Student: The target is the DUF6455 domain-containing protein from Alphaproteobacteria, and the binder is an antibody Fv, a VH paired with a VL. These are the sequences at the start.
Target: MRWIDRLNERAELMGRMMETIGALNAAPHGMLAASELRLAAHRCLNCRQAEECLSWLDTHAGGADAAPDLCPNAALFADWKTRL
Starting VH and VL: VH: QVQLVQSGAEVKKPGASVKVSCKASGYTFLLSYIHWVRQAPGQGLEWMGTIDVYDGETNYAQKFQGRVSMTRDTSTSTVYMELSSLRYEDTAVYYCARSNLLVELLLGENAPHLLDYWGQGTLVTVSS VL: QSVLTQPASVSGSPGQSITISCTGTSSYIGENNPVSWYQQHPGKAPKLMIYEVSKRPSGVSSRFSGSKSGNTASLTISGLQAEDEADYYCFSANSNGQLVFGGGTKLTVL

In silico complex, binder last:
């Protein structure tokens, strides 16, 4: 898989996860936000459970309160949601 | 499947304004940039500006500063480009194109954005 | 007139290799300025062919390659085919976030 295809795949999984758990609009804004978004994107890029992530997302299309334990960003996304 | 669908062709008089829409689907709209690129008949591509869909911040080409406005409506996954004080030389096909916000965060500061998906184009004709 | 200079046209015969150049100042095509290339067939939207100087996205033939030396980026098409006949644009950014396309090059396959 070419580098750009992997970047696009993982960015889309992360976007879907944020949307599914209600964290999409809770992501922080500004310079600090860019740093946290970059960290989250790097964690997702290096995640070895992309197939499990996709399967979980497909079975939770109606939403969920939190990311599954398999998600390396679960704690970060939960923290973002507390800032609403 | 990522798709960008633009509004239909427009005919305008000099001095008027035009507002072109670009509706996105098949991806997480909020985590993207939308770029506007125009092409006059028989001419090359010209970047007009970029909107960060997440926070609404814009970056306009110097040539269009003061005449162009880009906005987004997150409830309809749509971006708008408005060009005012139209002249005959503004006759062109106007394209929207996206880049992925998370990808761009990983690629670094000086990279030009990767315009990986494009709308079908909108012809704007300025004539009397 | 673009700050990225491309030849107005190039031509080649089927099976040949051709190279399209893109030259600018160091603020656009310097050591740390990645360059992209777009292909456009008549009446169609452009397609990304090369990014970060020399990388290909999925679905782009390995006949397309890119390089950069000094302030000149180059797109090379090997094994030229009739469908390669199109307009080609280089694309870069300066440090102030201004994005720019080159003037474009019409490739004719004879």
């Amino acid at each position: 898989m070419r580098w750009i295809d992997r970047l696009n795949e993982r960015a889309e999984l992360m976007g879907r996860m944020m949307e599914t758990i209600g964290a999409l609009n809770a992501a922080p804004h500004g310079m600090l936000a860019a740093s946290e978004l970059r960290l989250a994107a790097h964690r997702c890029l290096n995640c070895r459970q992309a197939e499990e992530c996709l399967s979980w997302l497909d079975t939770h299309a109606g939403g969920a309160d939190a990311a599954p334990d398999l998600c390396p960003n679960a704690a970060l996304f939960a923290d973002w949601k507390t800032r609403l | 499947q990522v798709q960008l669908v633009q509004s239909g062709a427009e005919v305008k008089k000099p001095g008027a304004s035009v507002k072109v829409s670009c509706k996105a689907s098949g991806y997480t709209f909020l985590l993207s940039y939308i770029h506007w690129v125009r092409q006059a008949p028989g001419q090359g591509l010209e970047w007009m500006g970029t909107i960060d869909v997440y926070d609404g911040e814009t970056n306009y080409a110097q040539k269009f500063q003061g005449r162009v406005s880009m906005t987004r409506d997150t409830s309809t996954s749509t971006v708008y480009m408005e060009l005012s004080s139209l002249r005959y030389e503004d006759t062109a096909v106007y394209y929207c194109a996206r880049s992925n916000l998370l990808v761009e965060l990983l690629l670094g500061e000086n990279a030009p954005h990767l315009l990986d998906y494009w709308g079908q184009g909108t012809l704007v004709t300025v004539s009397s | 007139q673009s700050v990225l200079t491309q030849p107005a046209s190039v031509s080649g015969s089927p099976g040949q290799s051709i190279t399209i150049s893109c030259t600018g100042t160091s603020s656009y095509i310097g050591e740390n300025n990645p360059v992209s290339w777009y292909q456009q067939h008549p009446g169609k939207a452009p397609k990304l062919m090369i990014y970060e100087v020399s990388k290909r996205p999925s679905g782009v033939s390995s006949r397309f390659s890119g390089s950069k030396s000094g302030n000149t980026a180059s797109l090379t098409i090997s094994g030229l085919q009739a469908e390669d006949e199109a307009d080609y644009y280089c694309f870069s950014a300066n440090s102030n976030g201004q994005l720019v396309f080159g003037g474009g090059t019409k490739l004719t396959v004879l």
What is known about the target, and where does the antibody sit?

Tutor: Little can be said beyond its family name, and the sequence may be only one domain of a larger protein. The modelled site is mostly helical and greasy: L7, A11, M14, M18, L24, L37 and A41 offer hydrophobic surface, while R2, D5, N8 and R38 add polar or charged spots. VH covers most of the greasy part, and VL sits near R2, I4 and D5. Every structure and outcome we discuss is computed, not measured in a laboratory. Positions are counted straight along each chain. Each trial is compared with the parent, the best design so far.

Student: The first trial makes two VH edits: L to I at position 31, in CDR-H1, and L to W at position 114, in CDR-H3. What happens?

Tutor: It comes out far behind the parent in the prediction, so neither edit is kept. In the parent, L31 touches the target's M18 and L24, and L114 touches its I4. The variant has no reliable placement, so there are no new contacts to read. The much larger W may crowd the spot by I4, but the trial can't separate the two edits.

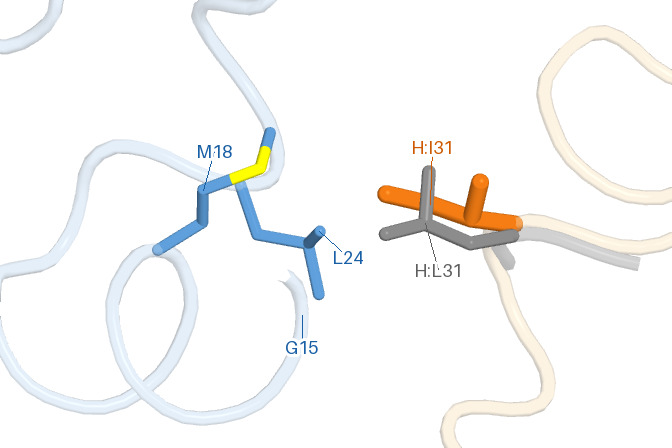
Close-up of VH L31I, with the old side chain gray, the new one orange and the target's G15, M18 and L24 blue. Throughout, dashed lines are the polar contacts of just the one model drawn; the discussion ignores those that don't recur across predictions.

Student: Next is a single VH edit, L to I at position 106, in CDR-H3.

Tutor: This one comes out level with the parent in the prediction, and the parent stays. L106 rests against the target's L7, A41 and H42; I106 keeps all three and adds W3. The likely reason is that the two side chains are equally greasy and similar in size.

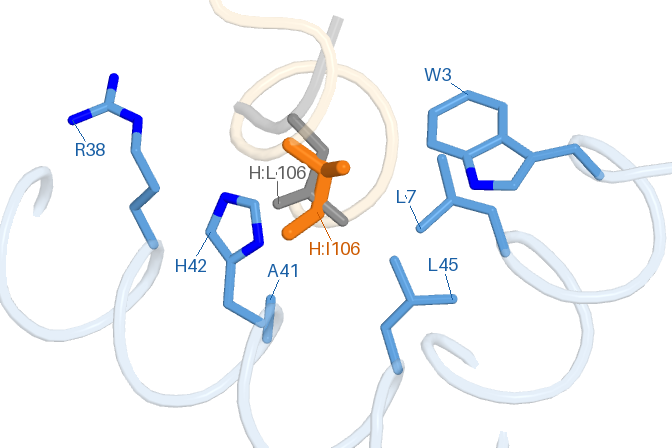
Close-up of VH L106I beside the target's W3, L7, R38, A41, H42 and L45.

Student: And R to E at position 98 of VH, also in CDR-H3, made alone?

Tutor: The prediction puts it far behind, and R98 stays. The edit reverses the charge, yet R98 has no steady contact with the target, and the variant isn't placed reliably. The contacts don't explain the drop.

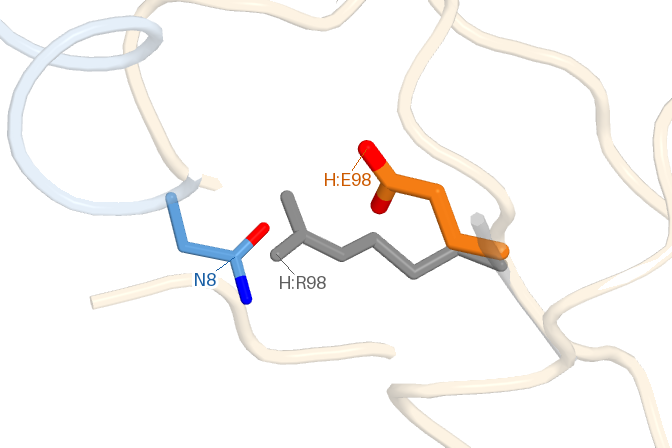
Close-up of VH R98E near the target's N8.

Student: Now three edits together: in VH, L to W at position 31 and L to S at position 105; in VL, P to F at position 57, in CDR-L2.

Tutor: The set comes out far behind in the prediction and is dropped. In the parent, L31 covers M18 and L24 of the target, L105 packs against L37 and bonds to R38 through its backbone, and P57 makes a backbone hydrogen bond to R2. None of this can be traced in the variant, whose pose is unreliable. Small, polar S105 probably suits a greasy contact poorly, though the blame can't be divided.

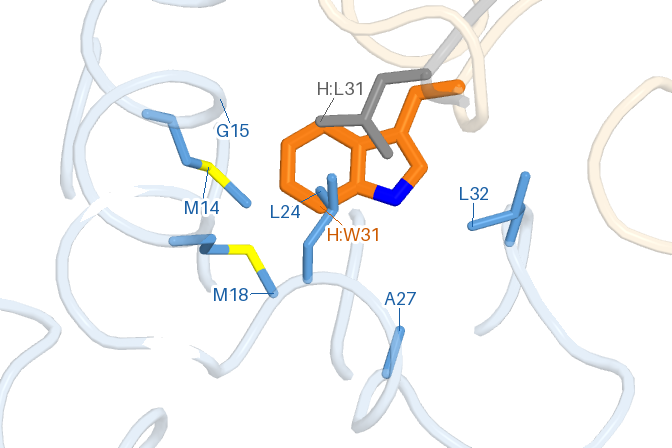
Close-up of VH L31W beside the target's M14, G15, M18, L24, A27 and L32.

Student: Three VH edits follow: Y to P at position 27 and L to F at position 31, both in CDR-H1, and Y to F at position 54, in CDR-H2.

Tutor: This trial comes out behind, plainly though not drastically, and the parent stands. Here the pose is readable. P27 gains contacts with the target's E12, G15 and R16, and F31 reaches M14, G15 and L37 while keeping M18 but losing L24. F54 has no hydroxyl, so Y54's hydrogen bonds to the backbone of L24 and A27 vanish, although F54 touches A27, P28, A33 and L37. Elsewhere, VL P57 loses its bond to R2. With gains and losses mixed, the contacts don't settle why the prediction falls.

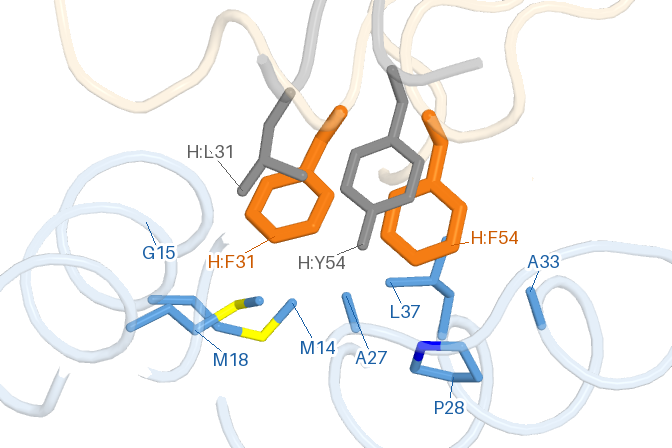
Close-up of VH Y54F and L31F beside the target's M14, G15, M18, A27, P28, A33 and L37.

Student: What about V to Y at position 103 and D to N at position 116, both in CDR-H3, with R to K at position 56 in CDR-L2?

Tutor: Far behind in the prediction, so all three edits go. V103 nestles against the target's L7 and N8, D116 only grazes N8, and VL R56 bonds to R2 through its backbone while its positive side chain lies near R2's own. K would keep that charge, so it probably eases nothing there. The variant's placement is unreliable, and no edit can be singled out.

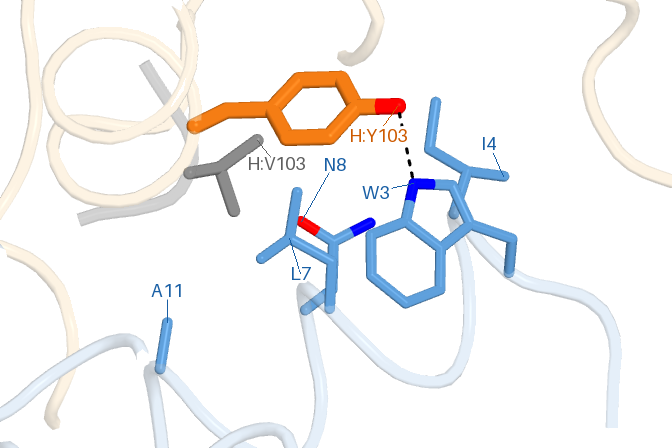
Close-up of VH V103Y beside the target's W3, I4, L7, N8 and A11.

Student: The next set is Y to E at position 27 and L to W at position 107 in VH, plus Y to R at position 51 in VL, a framework position.

Tutor: It comes out far behind the parent in the prediction and isn't kept. VH Y27 and L107 make only slight contact, with the target's E12 and L7. VL Y51 does more: it lies on I4 and its side chain hydrogen-bonds to I4's backbone. A charged R is probably a poor match for greasy I4, but the edits came together and the new pose can't be trusted.

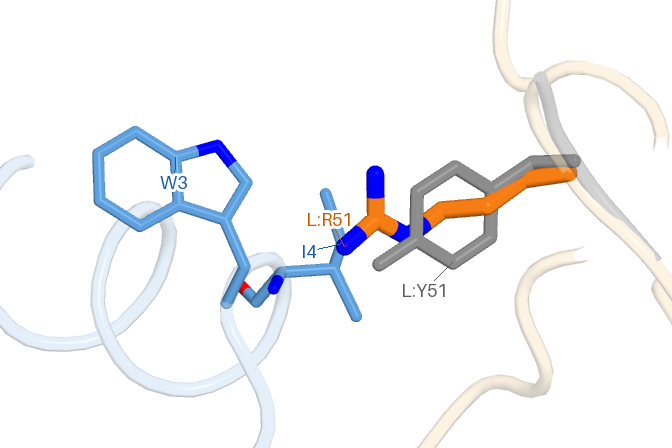
Close-up of VL Y51R, laid onto the earlier design's pose, beside the target's W3 and I4.

Student: Then three in VH: Y to L at position 54, L to G at position 102 and L to N at position 106.

Tutor: Again the prediction is far behind, and the parent is unchanged. Y54 bonds to the backbone of the target's L24 and A27 and touches A27 and H29; L102 covers A11 and M14; L106 covers L7, A41 and H42. No dependable contacts replace them. Polar N106 likely fits that greasy patch badly, but its share of the loss is unknown.

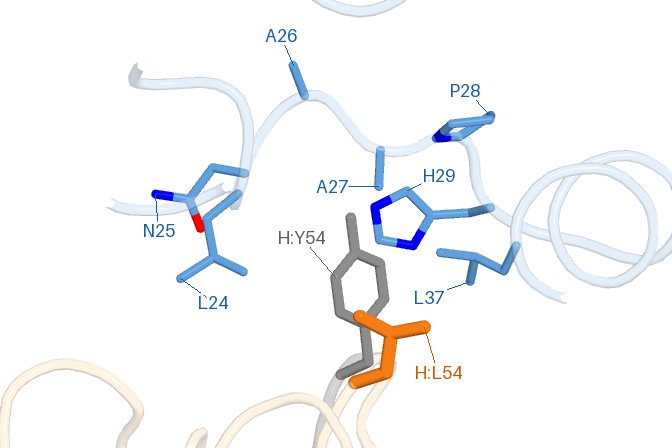
Close-up of VH Y54L, laid onto the earlier design's pose, beside the target's L24, N25, A26, A27, P28, H29 and L37.

Student: How do two CDR-H1 edits fare, Y to D at position 27 and L to S at position 30?

Tutor: They come out far behind in the prediction, and neither is carried forward. Y27 lies at the edge of the target's E12, and L30 packs against L24. D27 would bring a negative charge toward negative E12, a plausible handicap. Still, the pose is uncertain and S30 changes too.

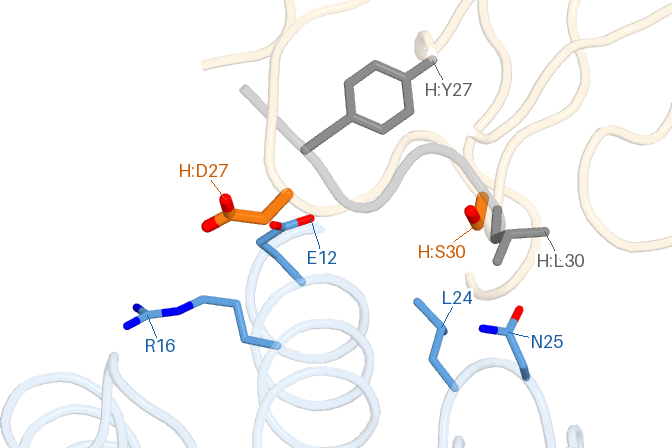
Close-up of VH Y27D and L30S, laid onto the earlier design's pose, beside the target's E12, R16, L24 and N25.

Student: And Y to F at position 27, Y to D at position 54 and V to I at position 103, all in VH?

Tutor: The trio lands far behind in the prediction, and the parent holds. The parent's Y54 both packs and hydrogen-bonds around L24, A27 and H29 of the target, while V103 meets L7 and N8. D54 is charged and lacks an aromatic ring, so it probably packs poorly on A27. No reliable pose shows what the three edits do together.

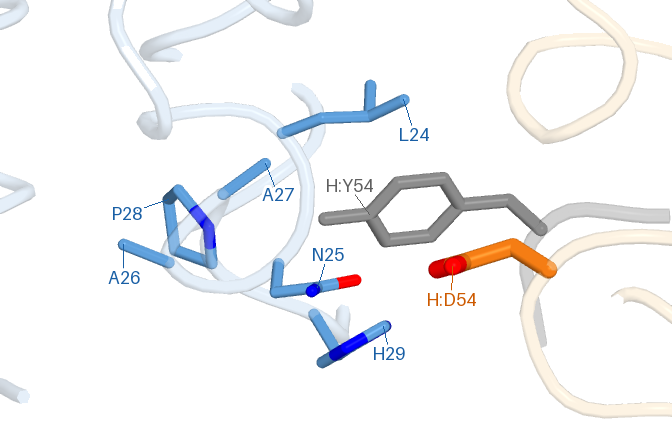
Close-up of VH Y54D beside the target's L24, N25, A26, A27, P28 and H29.

Student: Next, Y to H at position 27 with L to K at position 31, both in VH.

Tutor: That pair comes out far behind in the prediction, so the parent remains. L31 sits on the target's M18 and L24, two greasy side chains, and K would put a positive charge there, which likely costs more than it gives. H27 may contribute too, and the variant has no dependable placement.

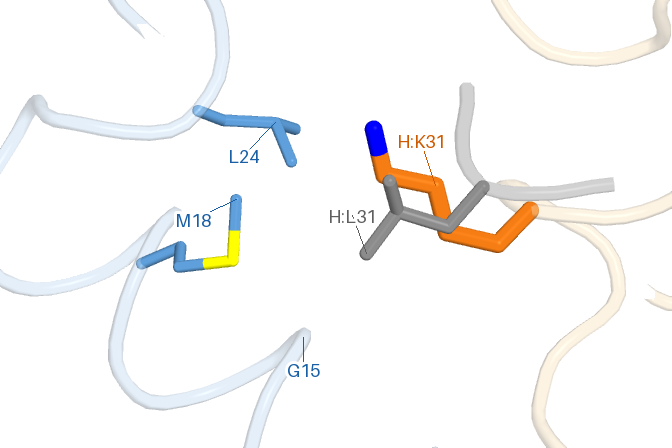
Close-up of VH L31K beside the target's G15, M18 and L24.

Student: Now one VL edit, R to L at position 56.

Tutor: It comes out far ahead in the prediction and becomes the new parent. R56 holds its positive charge close to the target's positive R2; L56 instead packs against R2. The backbone bond at position 56 is lost, but V60 of VL makes one to R2. In VH, L102 gains L37, while Y54 loses its bond to L24 and its contact with H29. Since the edit is alone, the gain belongs to it, and removing the clash of like charges is the likely reason.

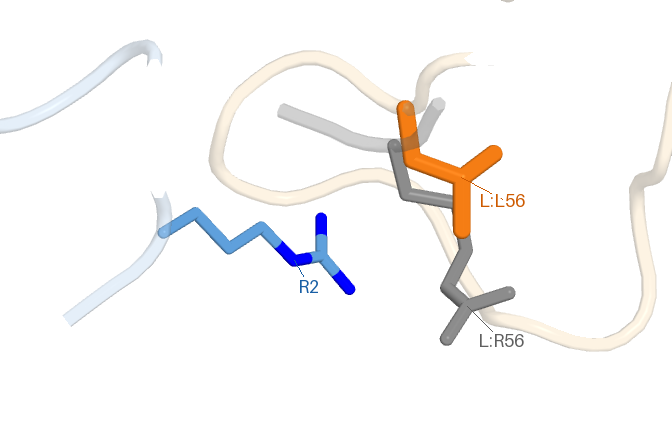
Close-up of VL R56L beside the target's R2.

Student: On that parent, what do Y to L at position 54 and L to I at position 102 in VH do, with A to S at position 93 in CDR-L3 of VL?

Tutor: The set comes out ahead in the prediction, and all three edits carry forward. L54 keeps A27 of the target but gives up Y54's hydrogen bond to A27's backbone and its contacts with A33 and L37. I102 keeps A11 and M14 but not L37. S93, like A93, has no steady contact, and VH L105 loses its backbone bond to R38. Fewer contacts don't explain a better prediction, and the credit can't be divided.

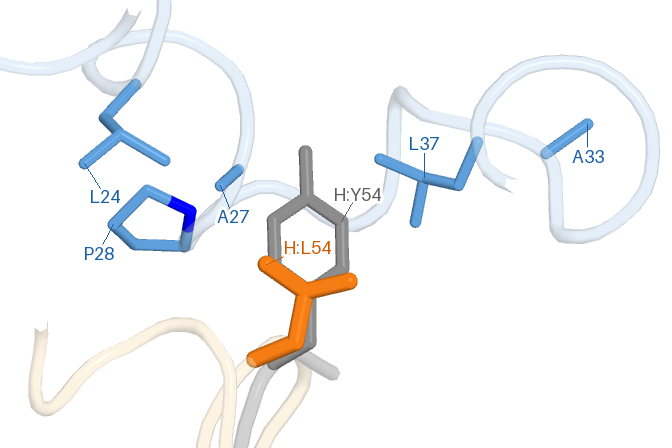
Close-up of VH Y54L beside the target's L24, A27, P28, A33 and L37.

Student: With those edits in place, three more in VH: T to W at position 28, V to S at position 103 and L to H at position 106.

Tutor: This comes out far behind in the prediction, so the parent stays. T28 touches the target's G15, V103 meets L7 and N8, and L106 now covers L7, A41, H42 and L45. S103 and H106 are both more polar than what they replace, probably a poor trade on this greasy surface. The pose is unreliable, and W28 may matter as well.

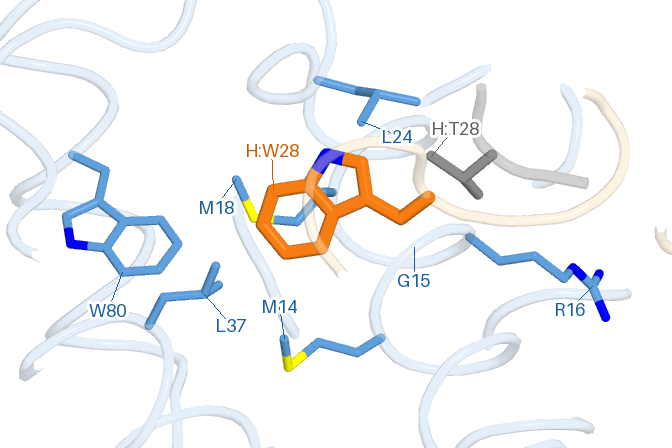
Close-up of VH T28W beside the target's M14, G15, R16, M18, L24, L37 and W80.

Student: What about T to M at position 28 and L to W at position 105 in VH, with P to S at position 57 in VL?

Tutor: It comes out behind by a plain margin in the prediction and is set aside. M28 keeps the target's G15 and adds R16 and E19. W105 keeps L37 but loses R38, and S57 preserves the backbone bond to R2. The contacts don't account for the drop; extra touches at position 28 evidently don't guarantee a better prediction.

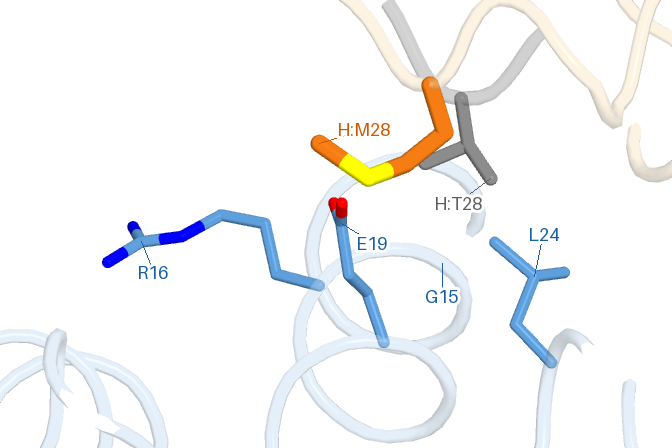
Close-up of VH T28M beside the target's G15, R16, E19 and L24.

Student: And L to I at position 105 in VH, paired with P to Y at position 57 in VL?

Tutor: The pair comes out ahead in the prediction, and both edits join the parent. I105 keeps the target's R38 but leaves L37. Y57 keeps the backbone bond to R2, packs on I4 and hydrogen-bonds to N8. An aromatic ring with a hydroxyl can do both jobs, which may explain the gain, though no trial isolates Y57 from I105.

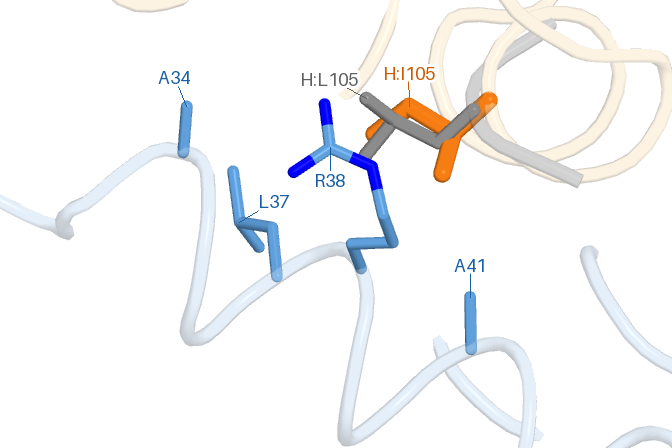
Close-up of VH L105I beside the target's A34, L37, R38 and A41.

Student: So which design finishes best?

Tutor: The last parent does, far ahead of the start in the prediction. It carries Y54L, L102I and L105I in VH, and R56L, P57Y and A93S in VL.
Final VH and VL: VH: QVQLVQSGAEVKKPGASVKVSCKASGYTFLLSYIHWVRQAPGQGLEWMGTIDVLDGETNYAQKFQGRVSMTRDTSTSTVYMELSSLRYEDTAVYYCARSNLIVEILLGENAPHLLDYWGQGTLVTVSS VL: QSVLTQPASVSGSPGQSITISCTGTSSYIGENNPVSWYQQHPGKAPKLMIYEVSKLYSGVSSRFSGSKSGNTASLTISGLQAEDEADYYCFSSNSNGQLVFGGGTKLTVL

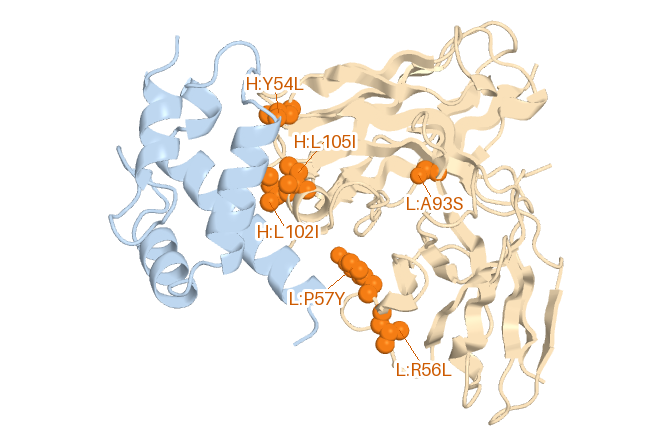
The whole final complex, with the target pale blue, the binder pale orange and the side chains that differ from the start as orange spheres.

Student: What does this target want from a binder?

Tutor: The predictions favor a greasy VH surface. L30 and L31 cover the target's L24 and M18, I102 covers A11 and M14, V103 meets L7 and N8, and L106 spans L7, A41, H42 and L45. At 106, I does as well as L, while sets with N or H fall far behind. Replacements tried at 30, 31 and 103 all sit in losing sets, so keeping the parent's residues is the cautious choice, not a proven rule. At 105, I appears in a set that gains, S and W in sets that lose. Position 54 depends on its company, since L appears in both a losing and a winning set.

On the VL side, the clearest lesson is to keep positive charge away from the target's R2: L at 56 gains on its own. Y at 57 is promising for reaching I4 and N8, with S58 bonding to D5 nearby. As for what to avoid, E at VH 98 fares badly even alone, and polar or charged side chains facing the greasy helices keep turning up in losing sets. Whether any of these designs really binds is still unknown.